Side-chain substitutions in a minibinder against an SMI1 / KNR4 family protein

The target is an SMI1 / KNR4 family (SUKH-1) protein from Gammaproteobacteria.

Target sequence: MNLQAAVNLINSFSTRELPLRVGVDGAISRALEKHKSVSLPPELKAYIDTLCPQQSFIFEGVGSPINILTTADLSWSMPGYNIDPETLAPIVGWKDSWFLIANEGGEPIIVDISETNSTSTVYSAIQGGEGWEFAPIADSIGLFLLCAAAIEHAMDFPGVDEALDDDFNLADKAAQWLFPFIKQHAPTYYEEWVAVFENYEDAM

Starting binder sequence: MEELKREIRNTKKRIKRLENKAVAYLHERGELPADADPRIIEAIGKSRYIPKGATYLRLLDKLERLEKELAEKEAQ

This is the structural model for those sequences.
Amino acid sequence: MNLQAAVNLINSFSTRELPLRVGVDGAISRALEKHKSVSLPPELKAYIDTLCPQQSFIFEGVGSPINILTTADLSWSMPGYNIDPETLAPIVGWKDSWFLIANEGGEPIIVDISETNSTSTVYSAIQGGEGWEFAPIADSIGLFLLCAAAIEHAMDFPGVDEALDDDFNLADKAAQWLFPFIKQHAPTYYEEWVAVFENYEDAM
Amino acid sequence: MEELKREIRNTKKRIKRLENKAVAYLHERGELPADADPRIIEAIGKSRYIPKGATYLRLLDKLERLEKELAEKEAQ
Repeated sequence: MNLQAAVNLINSFSTRELPLRVGVDGAISRALEKHKSVSLPPELKAYIDTLCPQQSFIFEGVGSPINILTTADLSWSMPGYNIDPETLAPIVGWKDSWFLIANEGGEPIIVDISETNSTSTVYSAIQGGEGWEFAPIADSIGLFLLCAAAIEHAMDFPGVDEALDDDFNLADKAAQWLFPFIKQHAPTYYEEWVAVFENYEDAM
Repeated sequence: MEELKREIRNTKKRIKRLENKAVAYLHERGELPADADPRIIEAIGKSRYIPKGATYLRLLDKLERLEKELAEKEAQ
């Protein structure tokens, strides 16, 4: 799913305004490329230049928000991830190709820039014994944004007073929308997005 | 093997999200200060006396079982 298709789908259900920029000359992505003498993958470049927010932007989530890095936050120096924020020493186990685009409660969400396909797989991680354990959560940045926006919509679903009950079941109206939506658009990553909800298998 | 590792990872993520939600629930009710000691927060997340406690304990048992299964397969 490309970025424009994702934006169109998000706009079909969300009332929040996406930070889409038109007529941008690519200055931000070019500066990042020049700084490290690298080529960024096509979708990541397009994301940085057209949709990456310029001010604080989060998707409300389940338990932790997904914090989207702003254009000013984008850097090759990622304290707490690739360098120790107190000593400035390199942290072992972070690959130079891992480019941070978001976090969920401090856990990194990255694109691997060594992957040069037209769309960029998005990975998320939990800290493991020898560093970060990354696994894919979306086949594109567009798909990642779509799924994050869909979770936020379900958590504040129209006509629902409380989205979650005490057992972490998603309210029936929200679940009847969310679970088929994620299965339609992100079937490969269905569990990664909805397994937090106790009833995700029951609504199938 | 890869399916088992995926299930372990998703279980860990679900546990973390439940811990975060339990903390937010208690903060909303005024029962936990925002600067509470992380060790207290972890103990609260493991308690079956807060909302989601039974689900949380079940997921911890599931994770233990899955990690034991992975260790057995890697020893072969």

All structures and binding outcomes here are computed predictions of the interface, and none has been checked by experiment.

Q: The starting binder is the first baseline. In its first helix, K12 and K13 rest against target I126, and K13 also forms a salt bridge with target E107 and a hydrogen bond to the A125 backbone. Binder loop residue K52 touches target D166 and F168. What does K12R/K13I/K52Y do?

A: Predicted binding is weaker. The candidate cannot be placed reliably on the target, so its contacts are unknown. Isoleucine cannot make the polar bonds of K13, which is a plausible cause, but the substitutions are not tested separately.

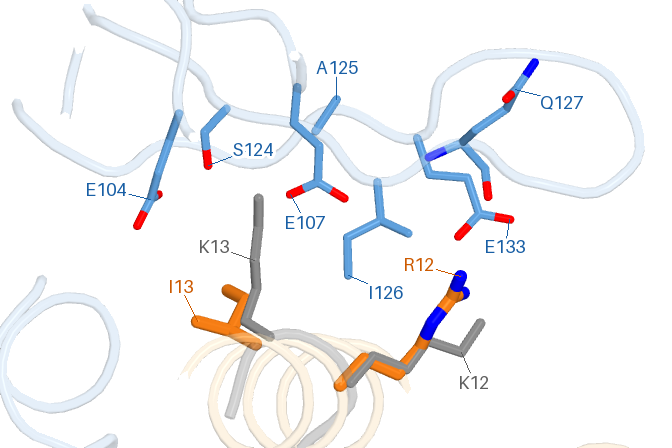
K13I and K12R, overlaid on the baseline pose near target E107, A125 and I126, with old side chains gray, new ones orange and target residues blue. Here and below, any dashes link polar atoms that lie close in one sampled model; the text follows the consensus of the predictions, so the two can differ.

Q: In the same helix, binder N10 hydrogen-bonds to target E192, while binder R17 pairs with target E104 and leans on V196. How does N10D/R17A fare?

A: It brings a large predicted gain and becomes the baseline. The binder shifts, setting D10 against target V196 and A17 against target F168, and binder K5 and R6 gain salt bridges to target E133 and E191. The benefit may come from this new seating more than from either side chain.

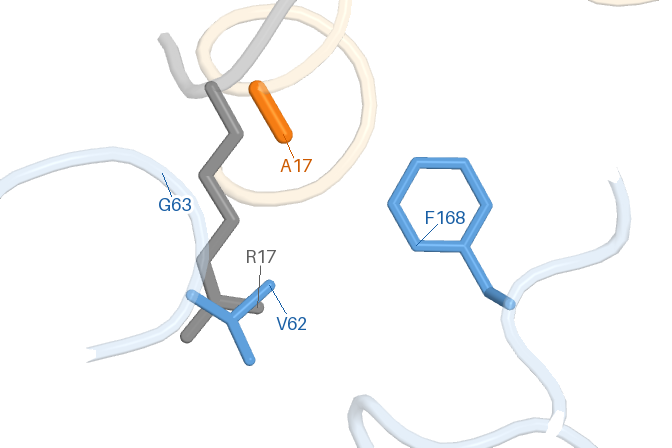
R17A near target V62, G63 and F168, with the previous binder overlaid on the new pose.

Q: Binder R14, also in the first helix, lies against target F168 and V196, bonds to the V196 backbone and forms a salt bridge with E198. What follows from R14E?

A: The predicted effect is strongly negative, and no reliable pose emerges. Reversing the charge probably turns attraction to target E198 into repulsion.

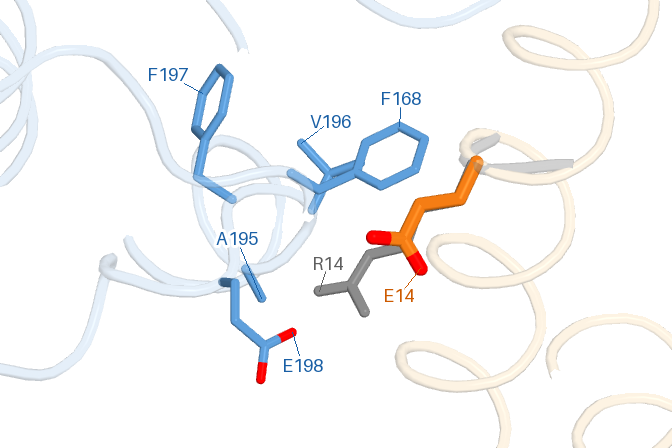
R14E, overlaid on the baseline pose near target F168, V196 and E198.

Q: Binder D10 and K13 both touch target V196 in this baseline, and K13 pairs with target E104. What happens with D10I/K13Y?

A: This candidate is predicted to bind much more weakly. I10 meets target A195, while Y13 rests on target E104 and V196 and hydrogen-bonds to E104. A neutral tyrosine may be a poor replacement for lysine beside an acid, though I10 could also contribute.

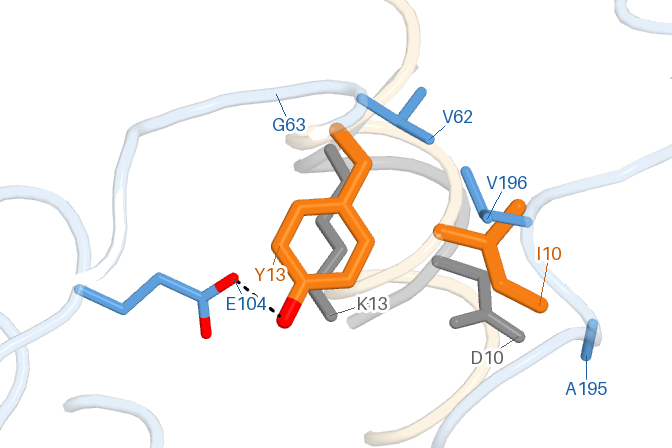
K13Y and D10I with target E104, A195 and V196.

Q: Binder D10 touches target V196, binder L18 in the first helix touches target F168, and binder K52 now has no steady partner. What is the effect of D10N/L18A/K52Y?

A: Predicted binding is stronger, and all three substitutions enter the baseline. N10 only grazes the target, A18 still reaches F168, and Y52 lies against target D166 and F168. The aromatic ring may cover this patch better than a flexible lysine, but its share of the gain is not isolated.

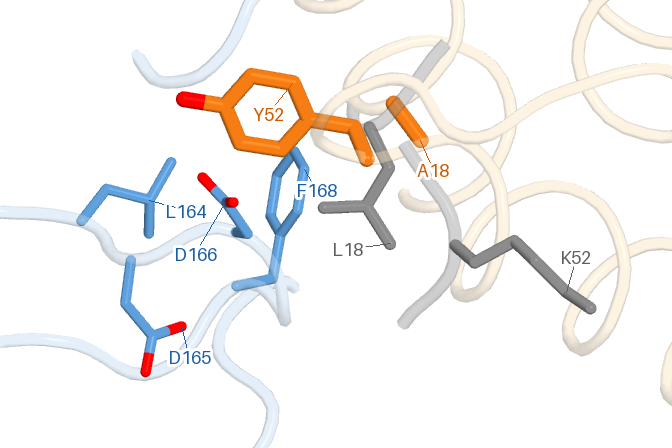
K52Y and L18A near target D166 and F168, with the previous binder overlaid on the new pose.

Q: Along the binder's first helix, R9 lies across target I126 and A135, while A17 and K21 touch target F168. How does R9I/A17V/K21M compare?

A: The result is a large predicted loss. I9 hardly reaches target I126, V17 touches target V62 and F168, and M21 meets target G63. Likely costs include removing positive charge near an acidic surface and putting beta-branched residues in a helix, where they tend to fit poorly.

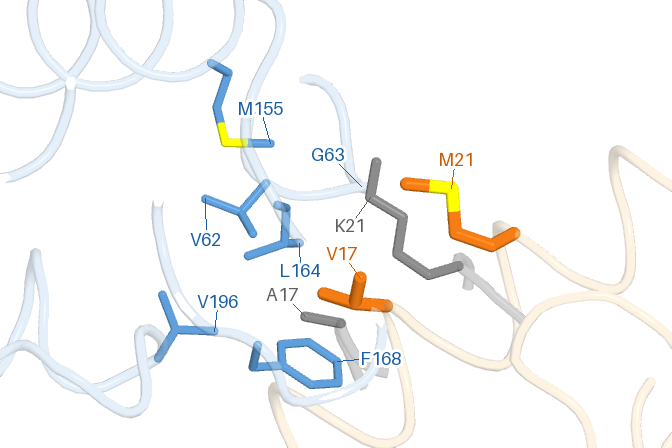
A17V and K21M with target V62, G63 and F168.

Q: Binder A17 sits against target F168. What does A17R do on its own?

A: It is predicted to strengthen binding and is carried forward. R17 lies along target V62 and V196 and forms a salt bridge with E104. Binder N10 also regains its hydrogen bond to target E192, and binder K13 its salt bridge to target E107. Arginine seems to suit this pose by crossing a nonpolar patch to reach an acid. Its earlier removal came with N10D and a shifted pose, so its value may depend on context.

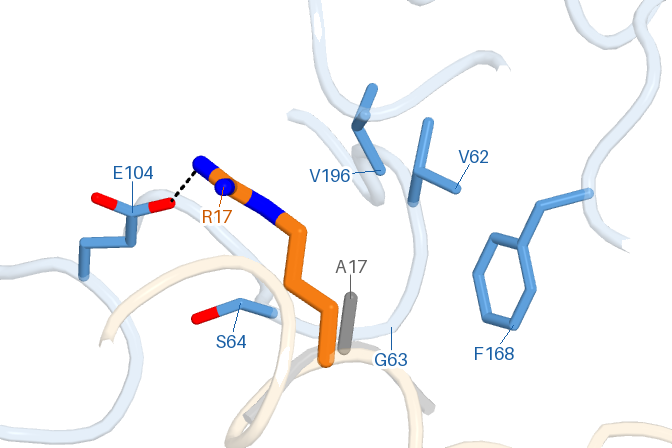
A17R with target V62, E104, F168 and V196.

Q: Binder R17 now spans target V62, V196 and E104. What happens with R17L?

A: Predicted binding is much weaker. L17 meets target F168 and the binder shifts, gaining salt bridges through K5 and R6 but lifting R9 off target I126 and A135. Losing the charge pair with target E104 probably matters. However, a similar shift accompanies the gain with N10D/R17A, so the contacts do not fully explain the result.

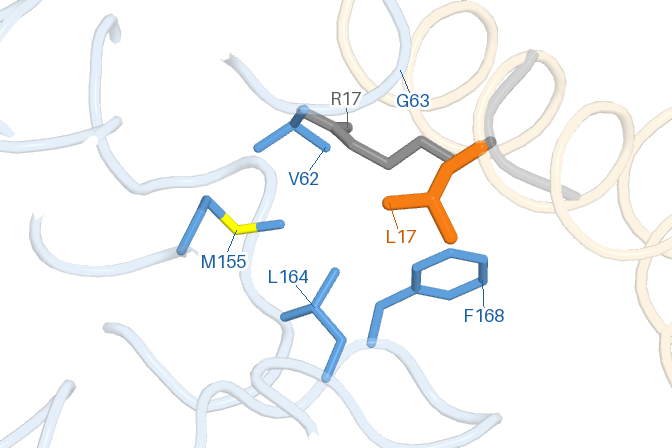
R17L near target V62, L164 and F168, with the baseline binder overlaid on the new pose.

Q: Binder N10 hydrogen-bonds to target E192, and binder loop residue Y49 to target D166. How does N10T/Y49H fare?

A: The predicted effect is negative. Neither new side chain keeps a steady contact, perhaps for lack of reach. Binder R9 picks up target E192, but binder K13 loses its bonds to target E107 and A125. Either substitution could be responsible.

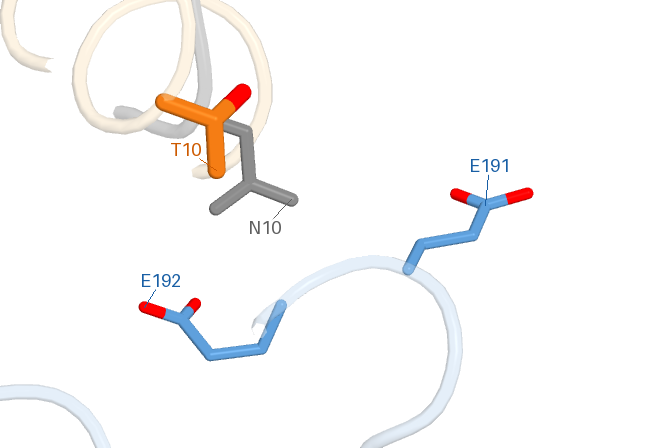
N10T beside target E191 and E192.

Q: Binder R14 contacts target A195, V196 and E198, binder R17 contacts target V62, V196 and E104, and binder loop residue P51 rests on target D166. What does R14W/R17H/P51R do?

A: It is predicted to weaken binding. W14 lies on target A195 and V196, H17 bonds to the backbone of target G63 and S64, and R51 forms salt bridges with target E162 and D166. These additions apparently fail to repay the helix's lost charge pairs at R14, R17 and, indirectly, K13.

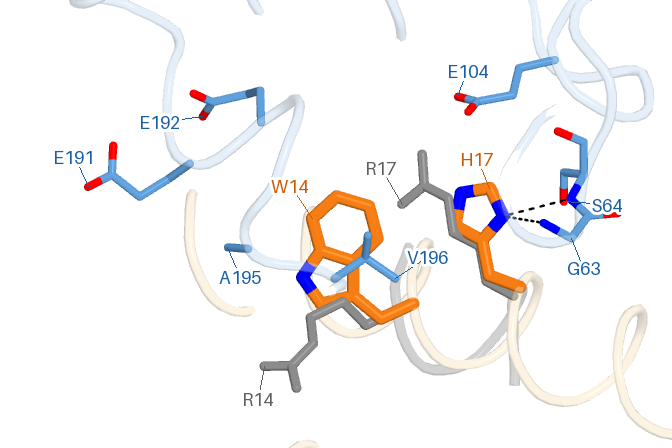
R17H and R14W with target G63, S64, A195 and V196.

Q: Binder K16, in the first helix, pairs with target E107 and hydrogen-bonds to the G105 backbone. What follows from K16N?

A: Predicted binding is essentially unchanged, and the baseline keeps K16. N16 only brushes target E107. The lysine's bonds appear dispensable, possibly because binder K13 also engages that acid.

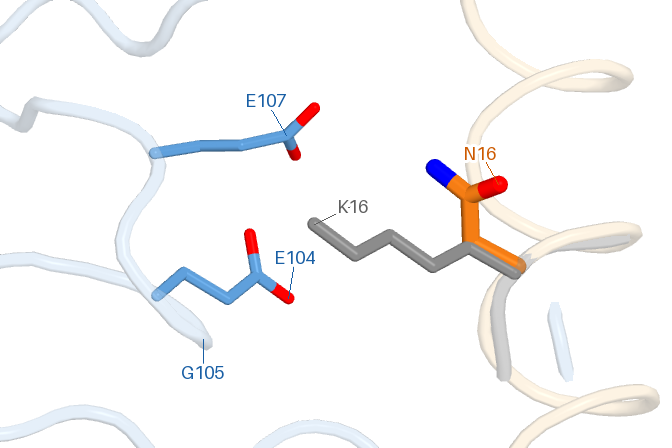
K16N with target E104, G105 and E107.

Q: In the binder loop, Y49 hydrogen-bonds to target D166 and P51 sits against it. How does Y49H/P51N compare?

A: A large predicted loss follows. N51 hydrogen-bonds to target D166, but H49 has no steady partner. Binder Y52 loses its backbone bond to D166, and binder N10 lets go of target E192. Proline's rigidity may help align the loop, although P51N is never tested alone.

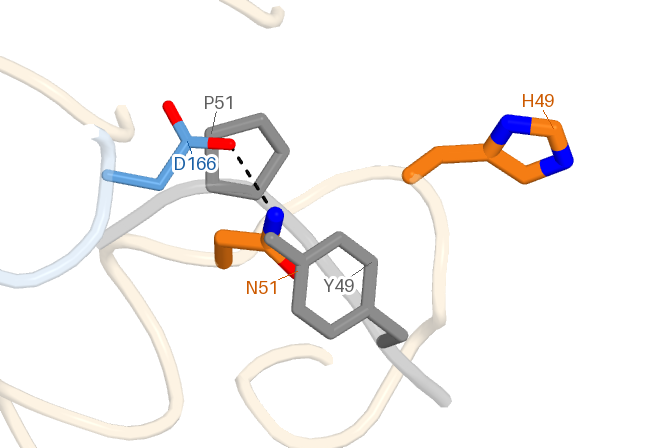
P51N and Y49H around target D166.

Q: On the binder's first helix, R9 touches target I126 and A135, A18 touches target F168, and N20 bonds to the backbone of target G63. What is the effect of R9K/A18R/N20E?

A: The candidate is predicted to bind far more weakly. K9 hydrogen-bonds to target S124, R18 pairs with target E198, and E20 bonds to target S64. Meanwhile binder K13 loses its bonds to target E107 and A125, and binder R14 comes off target V196. The new contacts may come at the expense of more useful ones.

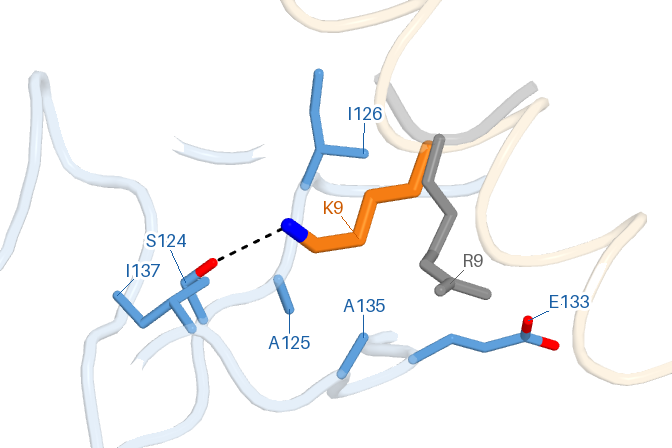
R9K with target S124, A125, I126 and A135.

Q: Binder R58, in the third helix, forms a salt bridge with target E198. What happens with R58E?

A: Predicted binding is weaker. E58 finds no lasting contact, and the binder shifts, breaking the bond from its N10 to target E192. As with R14E, repulsion from target E198 is a likely cause.

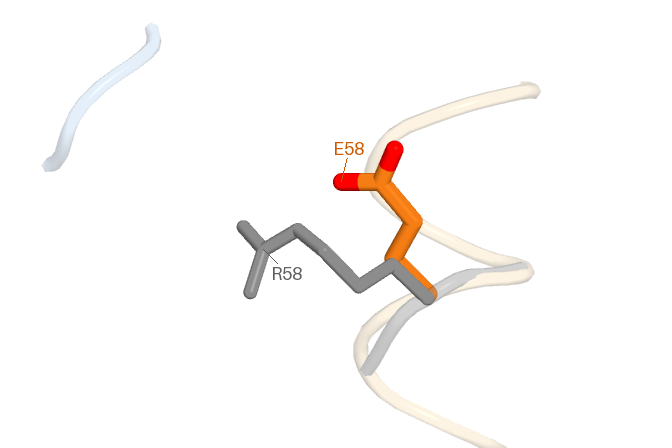
R58E, with the baseline binder overlaid on the new pose and no target residue near enough to be drawn.

Q: Binder R9 touches target I126 and A135, and binder R14 engages target A195, V196 and E198. Binder Y52 covers target D166 and F168 and bonds to D166 backbone to backbone. What does R9K/R14P/Y52D do?

A: The predicted effect is strongly negative. In a different pose, K9 bonds to target S124 and A125, P14 touches target F168 and V196 without a salt bridge, and D52 sits near the like charge of target D166. That repulsion and a proline within the helix are both plausible causes.

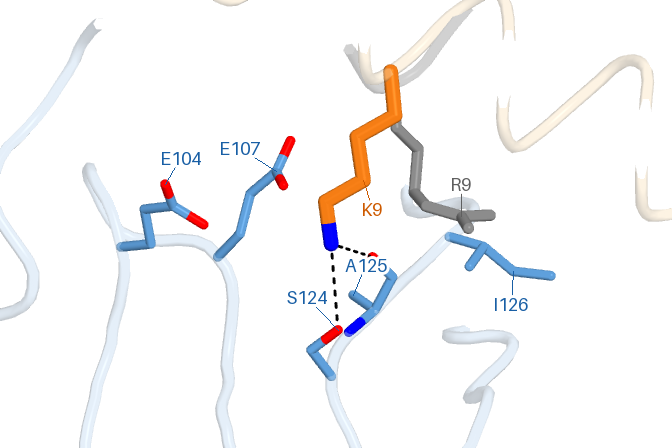
R9K near target S124, A125 and I126, with the baseline binder overlaid on the new pose.

The best design overall is the baseline established by A17R. Binder positions 10 and 17 have returned to their starting residues, so it differs from the start only by L18A/K52Y. Together these give a large predicted gain and a confidently modelled interface.

Final binder sequence: MEELKREIRNTKKRIKRAENKAVAYLHERGELPADADPRIIEAIGKSRYIPYGATYLRLLDKLERLEKELAEKEAQ

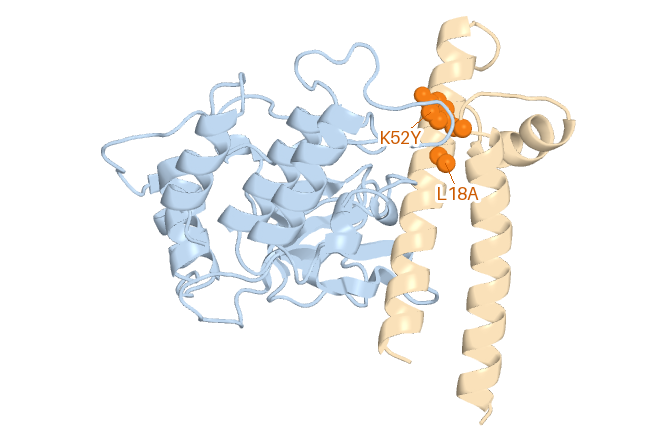
The final complex, with the target pale blue, the binder pale orange and the side chains from L18A/K52Y as orange spheres.

Against this target, the predictions favor a positively charged helix whose long side chains cross nonpolar patches to reach acids. Binder R14, supported by R58, pairs with target E198, and binder R17 pairs with target E104. Single substitutions support all three arginines, although alanine at 17 also does well in a shifted pose. Combined substitutions suggest keeping binder K13 near target E104 and E107, and binder R9 across target I126 and A135. Binder K16 seems less important.

Around target D166 and F168, the predictions favor a small alanine at binder position 18 together with tyrosine at 52, in a loop that retains Y49 and P51. They disfavor acids facing target E198 and leucine at binder position 17. Less certainly, they disfavor an acid beside target D166, proline or beta-branched residues in the binding helix, and added contacts that displace the existing salt bridges.